The target is a PqqD family protein from Bacteriovoracales.

Target sequence: MKIDLNKDVVYFMDEETLVITDLNADAKAYRVSGSLAKFSYELFQGNSTFTKLSKKFKEDEVKQLKSFLKDLESLSILRLSESAD

Starting nanobody, numbered sequentially along the chain: QVQLQESGGGLVQAGGSLRLSCAASGHIFSSRDMGWFRQAPGKEREFVGAISRYISFTSYADSVKDRFTISRDNAKNTVYLEMNNLKPEDTAVYYCAAERPDRFGGDSPEDYEYWGQGTQVTVSS

Modelled complex:
Amino acid sequence: MKIDLNKDVVYFMDEETLVITDLNADAKAYRVSGSLAKFSYELFQGNSTFTKLSKKFKEDEVKQLKSFLKDLESLSILRLSESAD
Amino acid sequence: QVQLQESGGGLVQAGGSLRLSCAASGHIFSSRDMGWFRQAPGKEREFVGAISRYISFTSYADSVKDRFTISRDNAKNTVYLEMNNLKPEDTAVYYCAAERPDRFGGDSPEDYEYWGQGTQVTVSS
Repeated sequence: MKIDLNKDVVYFMDEETLVITDLNADAKAYRVSGSLAKFSYELFQGNSTFTKLSKKFKEDEVKQLKSFLKDLESLSILRLSESAD
Repeated sequence: QVQLQESGGGLVQAGGSLRLSCAASGHIFSSRDMGWFRQAPGKEREFVGAISRYISFTSYADSVKDRFTISRDNAKNTVYLEMNNLKPEDTAVYYCAAERPDRFGGDSPEDYEYWGQGTQVTVSS
């Protein structure tokens, strides 16, 4: 699984919270907390892959990470592709 | 009108078990993470746990981890809180809540926008 962040989306960490802003949607902002925030920040940086970052999580947690990314895709934050990553 | 309705509270002895139910409107249930909070007298409302809107991924407060289980029945638009090995400090009003659509993984009351009326759980020693 590979992700492509939408080019008009900006993000940053506010302490332990990942803030994602969609500049094309009147700067609508989303706040992500907990382990989802840390995982997503590292994934968005582009220095690692979903497969590598998810190795330290249990199978049930990996399912939730995928479900969360599909939520972000449905919000037009990113695109998911089925490439081997 | 009423969007979330808790049931199943009551009096139980320490070490006992109790299962709470939260019936939600289908529109809310299908579009929001669902959470459980509790509030003891004179205390702030605290996070108990939550379940993902798409699959059965759950998260829990440390104080209830391994004792409480959250599950969902999508056919009934219902979320459950199964409480085992109950302790007197679990005594509280328990609230079901639906997370704001722009929040993910939130464990604070401000991350939630719809709330049930609450159901009382009393654990006697």

All structures and binding outcomes here are computed, not measured.

Round 1 changes the binder's aspartate 102 to phenylalanine, and predicted binding is inferior to the starting design's. In CDR3, Asp102 lies against target Tyr30 and makes a backbone hydrogen bond with target Arg31. The variant has no reliable pose, so a poor fit for the ring is only an inference.

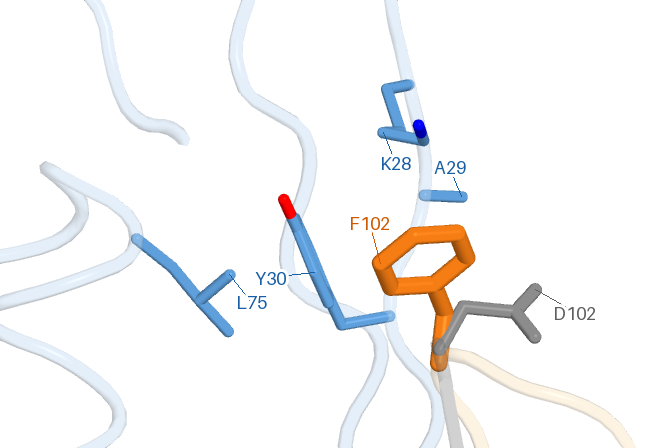
Aspartate 102 to phenylalanine near target Lys28 and Tyr30, with the old side chain gray, the new one orange and target residues blue. The close-ups each come from a single predicted structure, whose polar contacts are dashed; the text follows the consensus of the predictions, so the two can differ.

In round 2, arginine 103 to tryptophan looks like a large step backward in the prediction. Binder Arg103 rests against target Arg31. The rigid indole cannot be placed with confidence and may be unable to follow a slender, flexible neighbor.

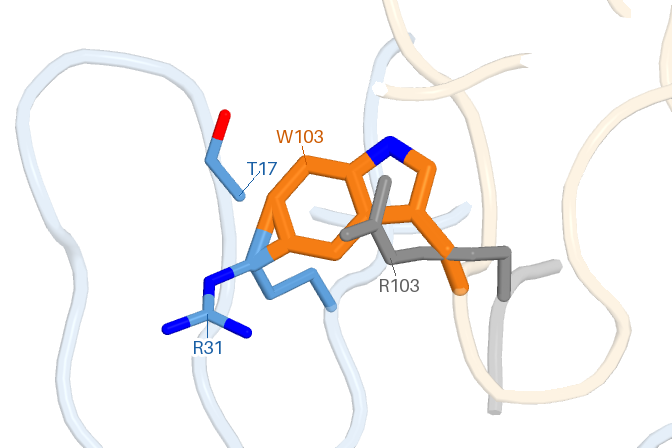
Arginine 103 to tryptophan, with target Thr17 and Arg31.

Round 3 combines phenylalanine 57 to leucine with arginine 103 to lysine and is predicted to reduce affinity sharply. Binder Phe57, in CDR2, normally sits against Glu61 and Gln64 on a target helix. With no dependable pose, this round cannot divide the blame.

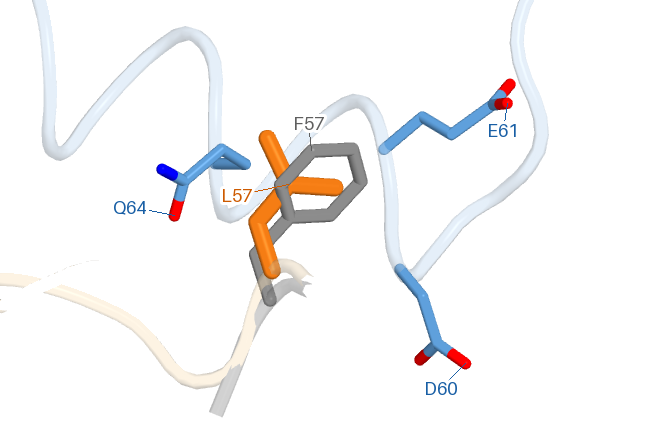
Phenylalanine 57 to leucine, laid onto the earlier pose, with target Glu61 and Gln64.

Round 4 tests phenylalanine 57 to leucine alone, and the modelled variant binds worse. Its placement is uncertain, but leucine probably covers the helix less well than a flat ring. The milder loss suggests that lysine added to the damage in round 3.

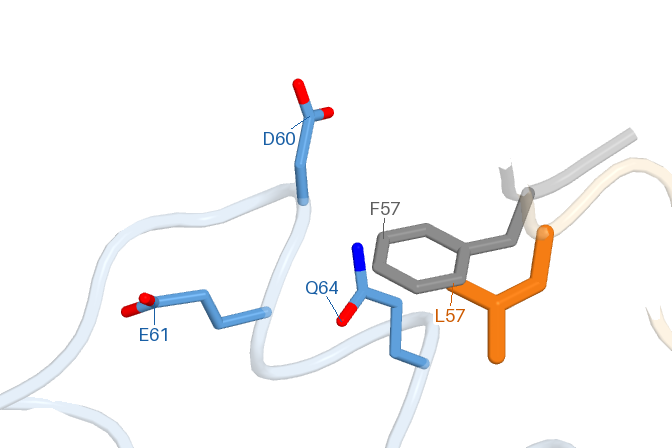
Phenylalanine 57 to leucine, with target Asp60, Glu61 and Gln64.

In round 5, phenylalanine 104 to tryptophan makes for a far better predicted binder. Phe104 touches target Tyr30, Val32 and Phe68, and its backbone hydrogen-bonds to target Arg31 and Ser33. Tryptophan keeps all this and reaches target Leu36 and Leu72, apparently filling a hydrophobic pocket more completely. Binder Asp102 also gains a salt bridge to target Lys28. This becomes the working design.

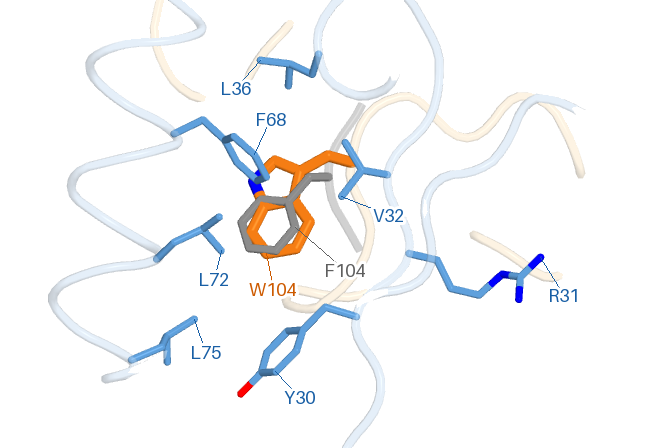
Phenylalanine 104 to tryptophan among target Tyr30, Val32, Leu36, Phe68 and Leu72.

Round 6 brings us to glycine 106 to threonine, which badly hurts predicted binding. Gly106 only grazes target Ser33, and the variant lacks a trustworthy pose. CDR3 may need glycine's backbone freedom here, or have no room for a branched side chain.

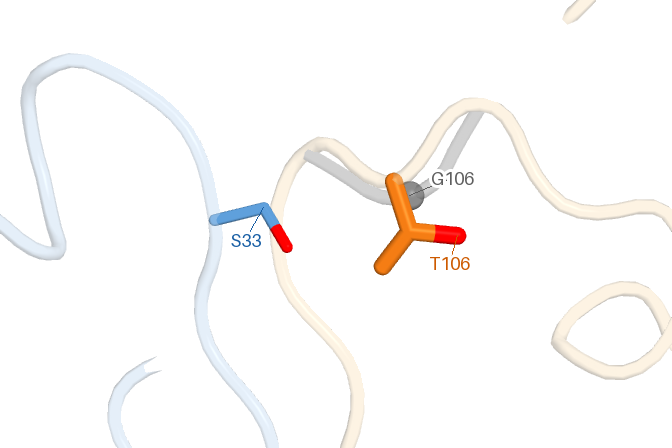
Glycine 106 to threonine, laid onto the earlier pose, with target Ser33.

Round 7 pairs serine 31 to aspartate with glycine 105 to leucine, and computed binding is superior to the working design's. Binder position 31, in CDR1, makes no lasting contact before or after. Gly105 merely brushes target Ser33, whereas leucine settles against Ser33 and Leu36, and binder Phe57 now reaches that leucine too. Added hydrophobic contact is a plausible explanation, though neither change is tested alone. Both join the working design.

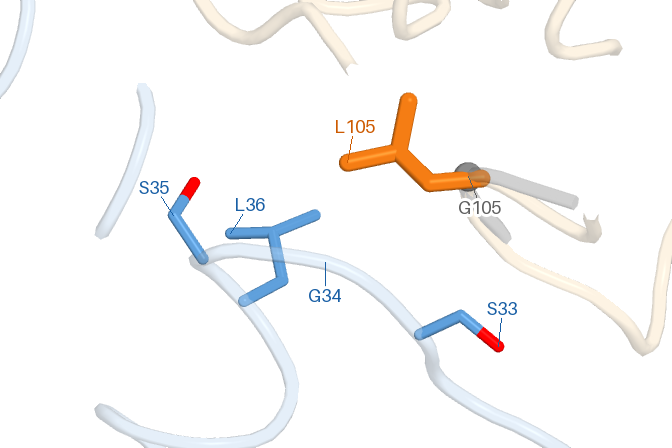
Glycine 105 to leucine, with target Ser33 and Leu36.

In round 8, arginine 103 to methionine looks like a big step backward computationally. Methionine still lies against target Arg31 and removes a close pairing of positive charges, which ought to help. The contacts do not explain the loss.

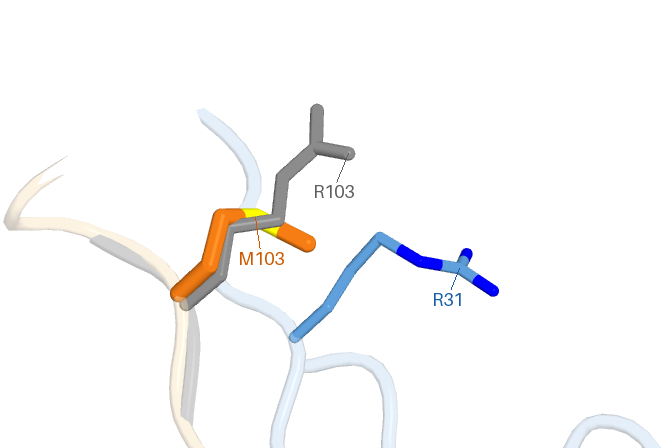
Arginine 103 to methionine beside target Arg31.

Round 9, aspartate 102 to glutamate, is predicted to roughly preserve affinity. The longer acid keeps the contact with target Tyr30 and the backbone bond to target Arg31. It loses the salt bridge to target Lys28, and binder Tyr54 slips off target Leu36, so neither contact seems essential. The working design keeps aspartate.

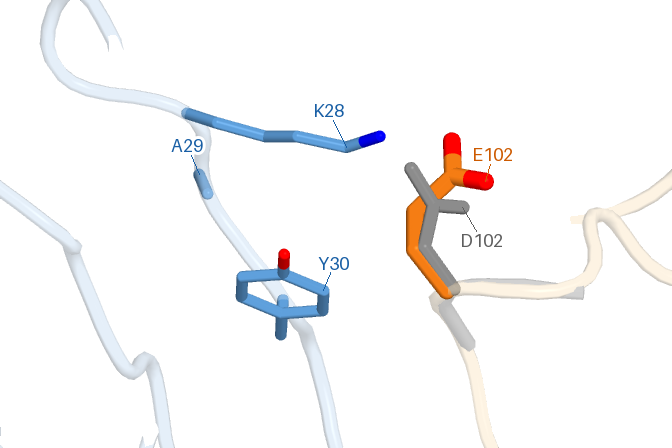
Aspartate 102 to glutamate, with target Lys28 and Tyr30.

With phenylalanine 57 to serine and arginine 103 to serine, the round 10 variant binds far worse in the model. Binder Phe57 by now touches the target's Leu36, Glu61, Gln64, Leu65 and its own Phe57, while Arg103 lies along target Arg31. Small serines probably cover neither surface, but no convincing pose emerges and their effects cannot be separated.

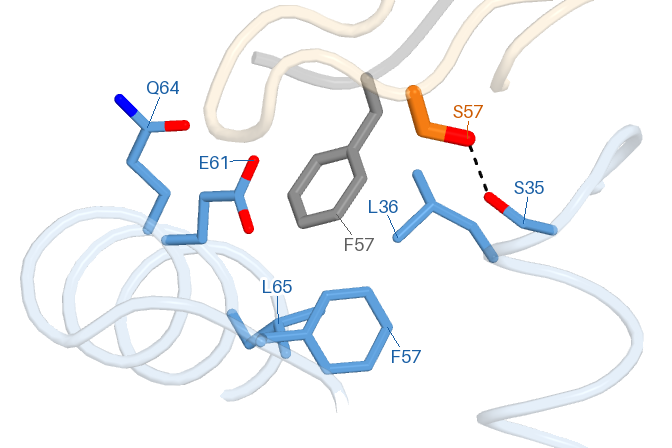
Phenylalanine 57 to serine, with target Leu36, Phe57, Glu61, Gln64 and Leu65.

In round 11, tyrosine 54 to glutamine makes for a worse predicted binder. This CDR2 tyrosine lies across target Leu36, Gln64, Ser67, Phe68 and Asp71, with a hydrogen bond to Asp71 and a backbone one to Gln64. Glutamine keeps the Asp71 bond but loses the backbone bond and the packing against Leu36 and Asp71, suggesting that the ring's breadth matters.

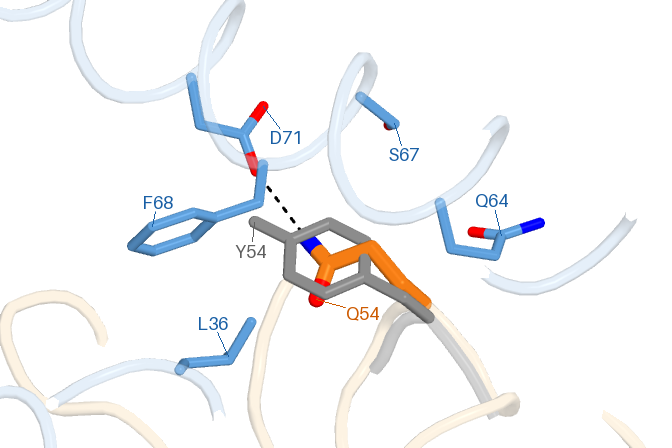
Tyrosine 54 to glutamine, with target Leu36, Gln64, Ser67, Phe68 and Asp71.

Next is round 12, leucine 105 to tyrosine, which greatly hurts predicted binding. Leucine fits against target Ser33 and Leu36, while the tyrosine variant finds no well-defined pose. A long, rigid ring may not suit that space.

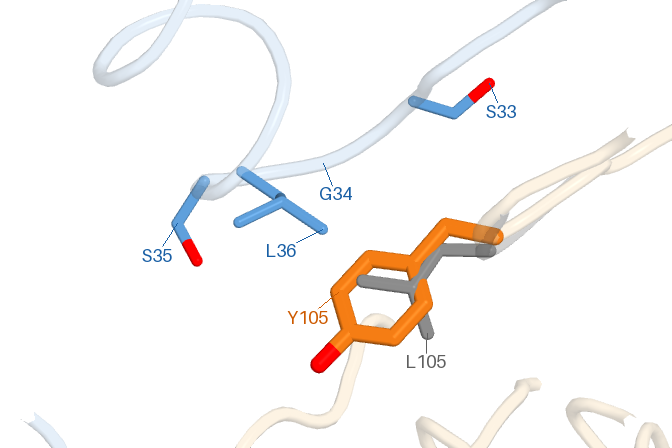
Leucine 105 to tyrosine, with target Ser33 and Leu36.

In round 13, aspartate 102 to valine gives computed binding far inferior to the working design's. Valine loses the hold on target Lys28, Tyr30 and Arg31. Binder Tyr54 also loses packing against target Leu36 and Asp71, and its backbone bond to target Gln64 passes to binder Ile55. Since glutamate is tolerated and phenylalanine is not, an acid seems to help seat this loop.

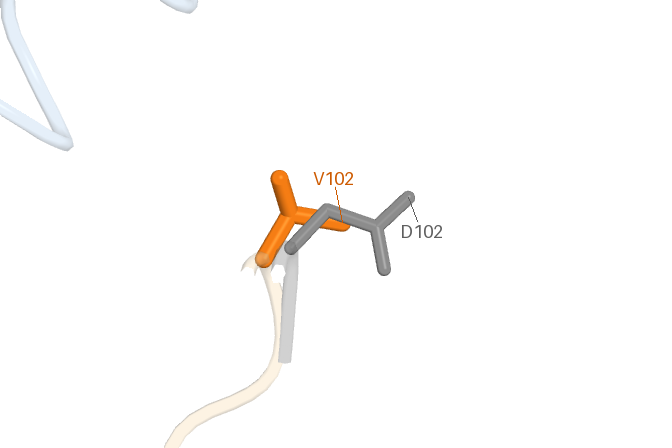
Aspartate 102 to valine, with the old binder laid onto the new pose and no target residue near enough to draw.

Round 14, arginine 103 to lysine alone, looks like a major step backward in the prediction. The position beside target Arg31 stays positive, yet the pose becomes unreliable. As methionine and tryptophan also fare badly, arginine's flat guanidinium group may be what counts, perhaps by stacking on the target's.

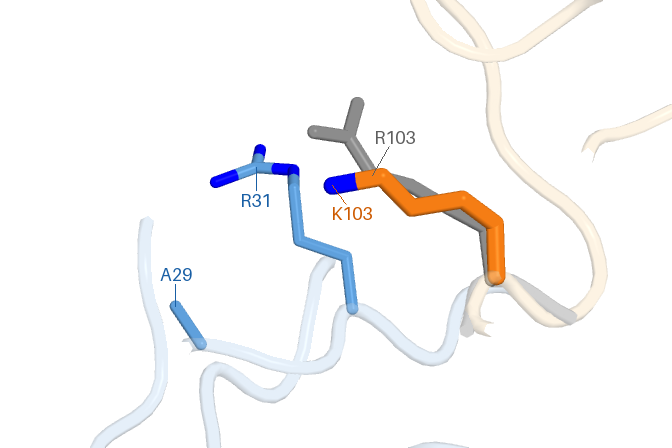
Arginine 103 to lysine, with target Ala29 and Arg31.

In round 15, phenylalanine 57 to tryptophan is predicted to reduce affinity severely. The indole keeps target Leu36, Phe57 and Leu65 and adds Ser35, but leaves Glu61 and Gln64. Binder Tyr54 and Leu105 both lose target Leu36, so the larger ring seems to disturb its neighbors.

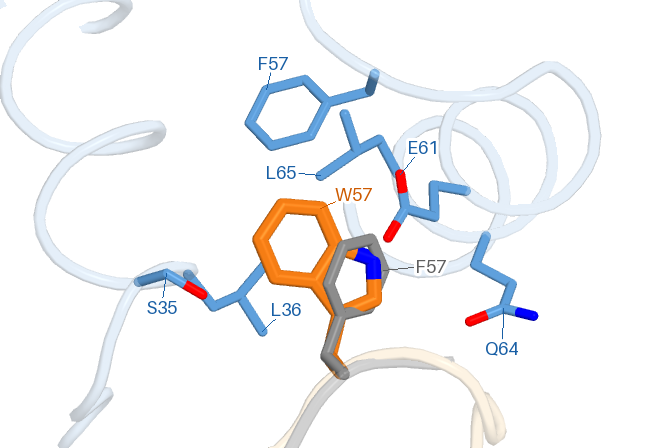
Phenylalanine 57 to tryptophan, with target Ser35, Leu36, Phe57, Glu61, Gln64 and Leu65.

Round 16 returns tryptophan 104 to phenylalanine, and the modelled variant binds far worse. Trp104 here touches target Tyr30, Val32, Leu36, Phe68, Leu72 and Leu75. The smaller ring yields no secure pose, supporting the idea that this pocket needs filling.

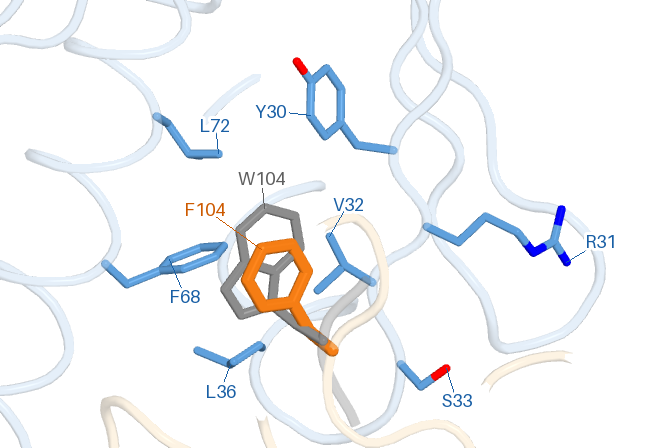
Tryptophan 104 to phenylalanine among target Tyr30, Val32, Leu36, Phe68 and Leu72.

In round 17, leucine 105 to phenylalanine makes for a worse predicted binder. The ring keeps target Ser33 but loses Leu36, as does binder Tyr54. New hydrogen bonds, from binder Ile55 to target Gln64 and binder Ser56 to target Asp60, apparently fail to compensate. Both aromatics seem to fit less well than leucine.

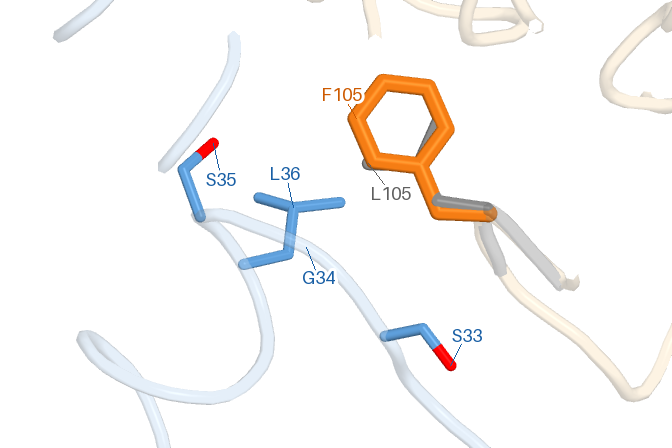
Leucine 105 to phenylalanine, with target Ser33 and Leu36.

Round 18 takes up tyrosine 54 to asparagine, which hurts predicted binding a great deal. Asparagine keeps the backbone bond to target Gln64 and bonds to Ser67 instead of Asp71, but all of tyrosine's packing disappears. That likely explains why it fares worse than the longer glutamine.

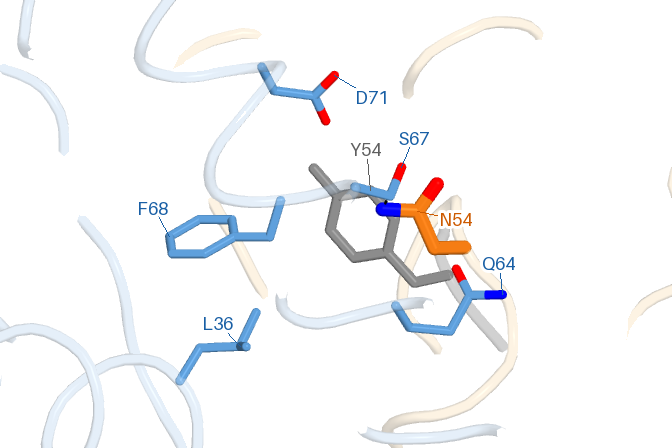
Tyrosine 54 to asparagine, with target Gln64, Ser67, Phe68 and Asp71.

In round 19, aspartate 107 to tyrosine gives computed binding superior to the working design's. Asp107, in CDR3, has no persistent contact. Tyrosine hydrogen-bonds to target Thr17 and rests on target Ser33, apparently using its length to extend the interface. The change is kept.

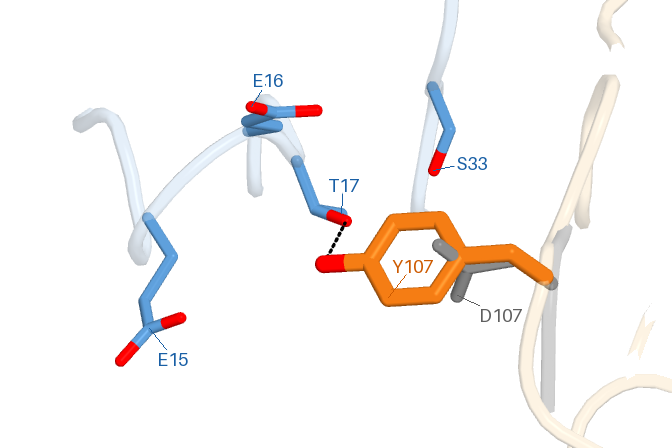
Aspartate 107 to tyrosine, with target Glu15, Glu16, Thr17 and Ser33.

The best design overall carries Asp31, Trp104, Leu105 and Tyr107, and is predicted to bind far better than the start, with a confidently modelled interface.

Its sequence: QVQLQESGGGLVQAGGSLRLSCAASGHIFSDRDMGWFRQAPGKEREFVGAISRYISFTSYADSVKDRFTISRDNAKNTVYLEMNNLKPEDTAVYYCAAERPDRWLGYSPEDYEYWGQGTQVTVSS

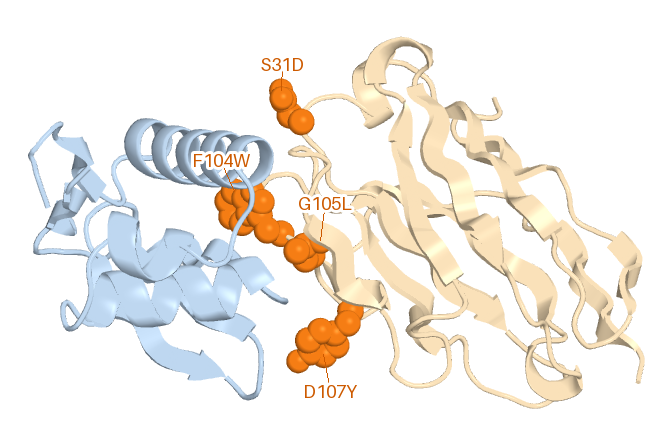
The final complex, with the target pale blue, the binder pale orange and the changed side chains as orange spheres.

The predictions favor a CDR3 whose backbone bonds to target Arg31 and Ser33, with tryptophan at binder position 104 filling the pocket around target Val32, Leu36, Phe68 and Leu72. Along that loop they favor an acid at 102, arginine at 103 despite the nearby positive charge, leucine at 105, glycine at 106 and tyrosine at 107 reaching target Thr17. In CDR2 they favor Tyr54 and Phe57 against the target helix bearing Gln64, both joining Trp104 and Leu105 around target Leu36. Binder Asp31 comes along without a demonstrated role.

They disfavor hydrophobic residues at binder position 102, even conservative replacement at 103, a smaller ring at 104, aromatics at 105, threonine at 106, amides at 54, and either smaller or larger side chains at 57. Extra bulk appears to pay where it fills space or reaches new surface without displacing a neighbor.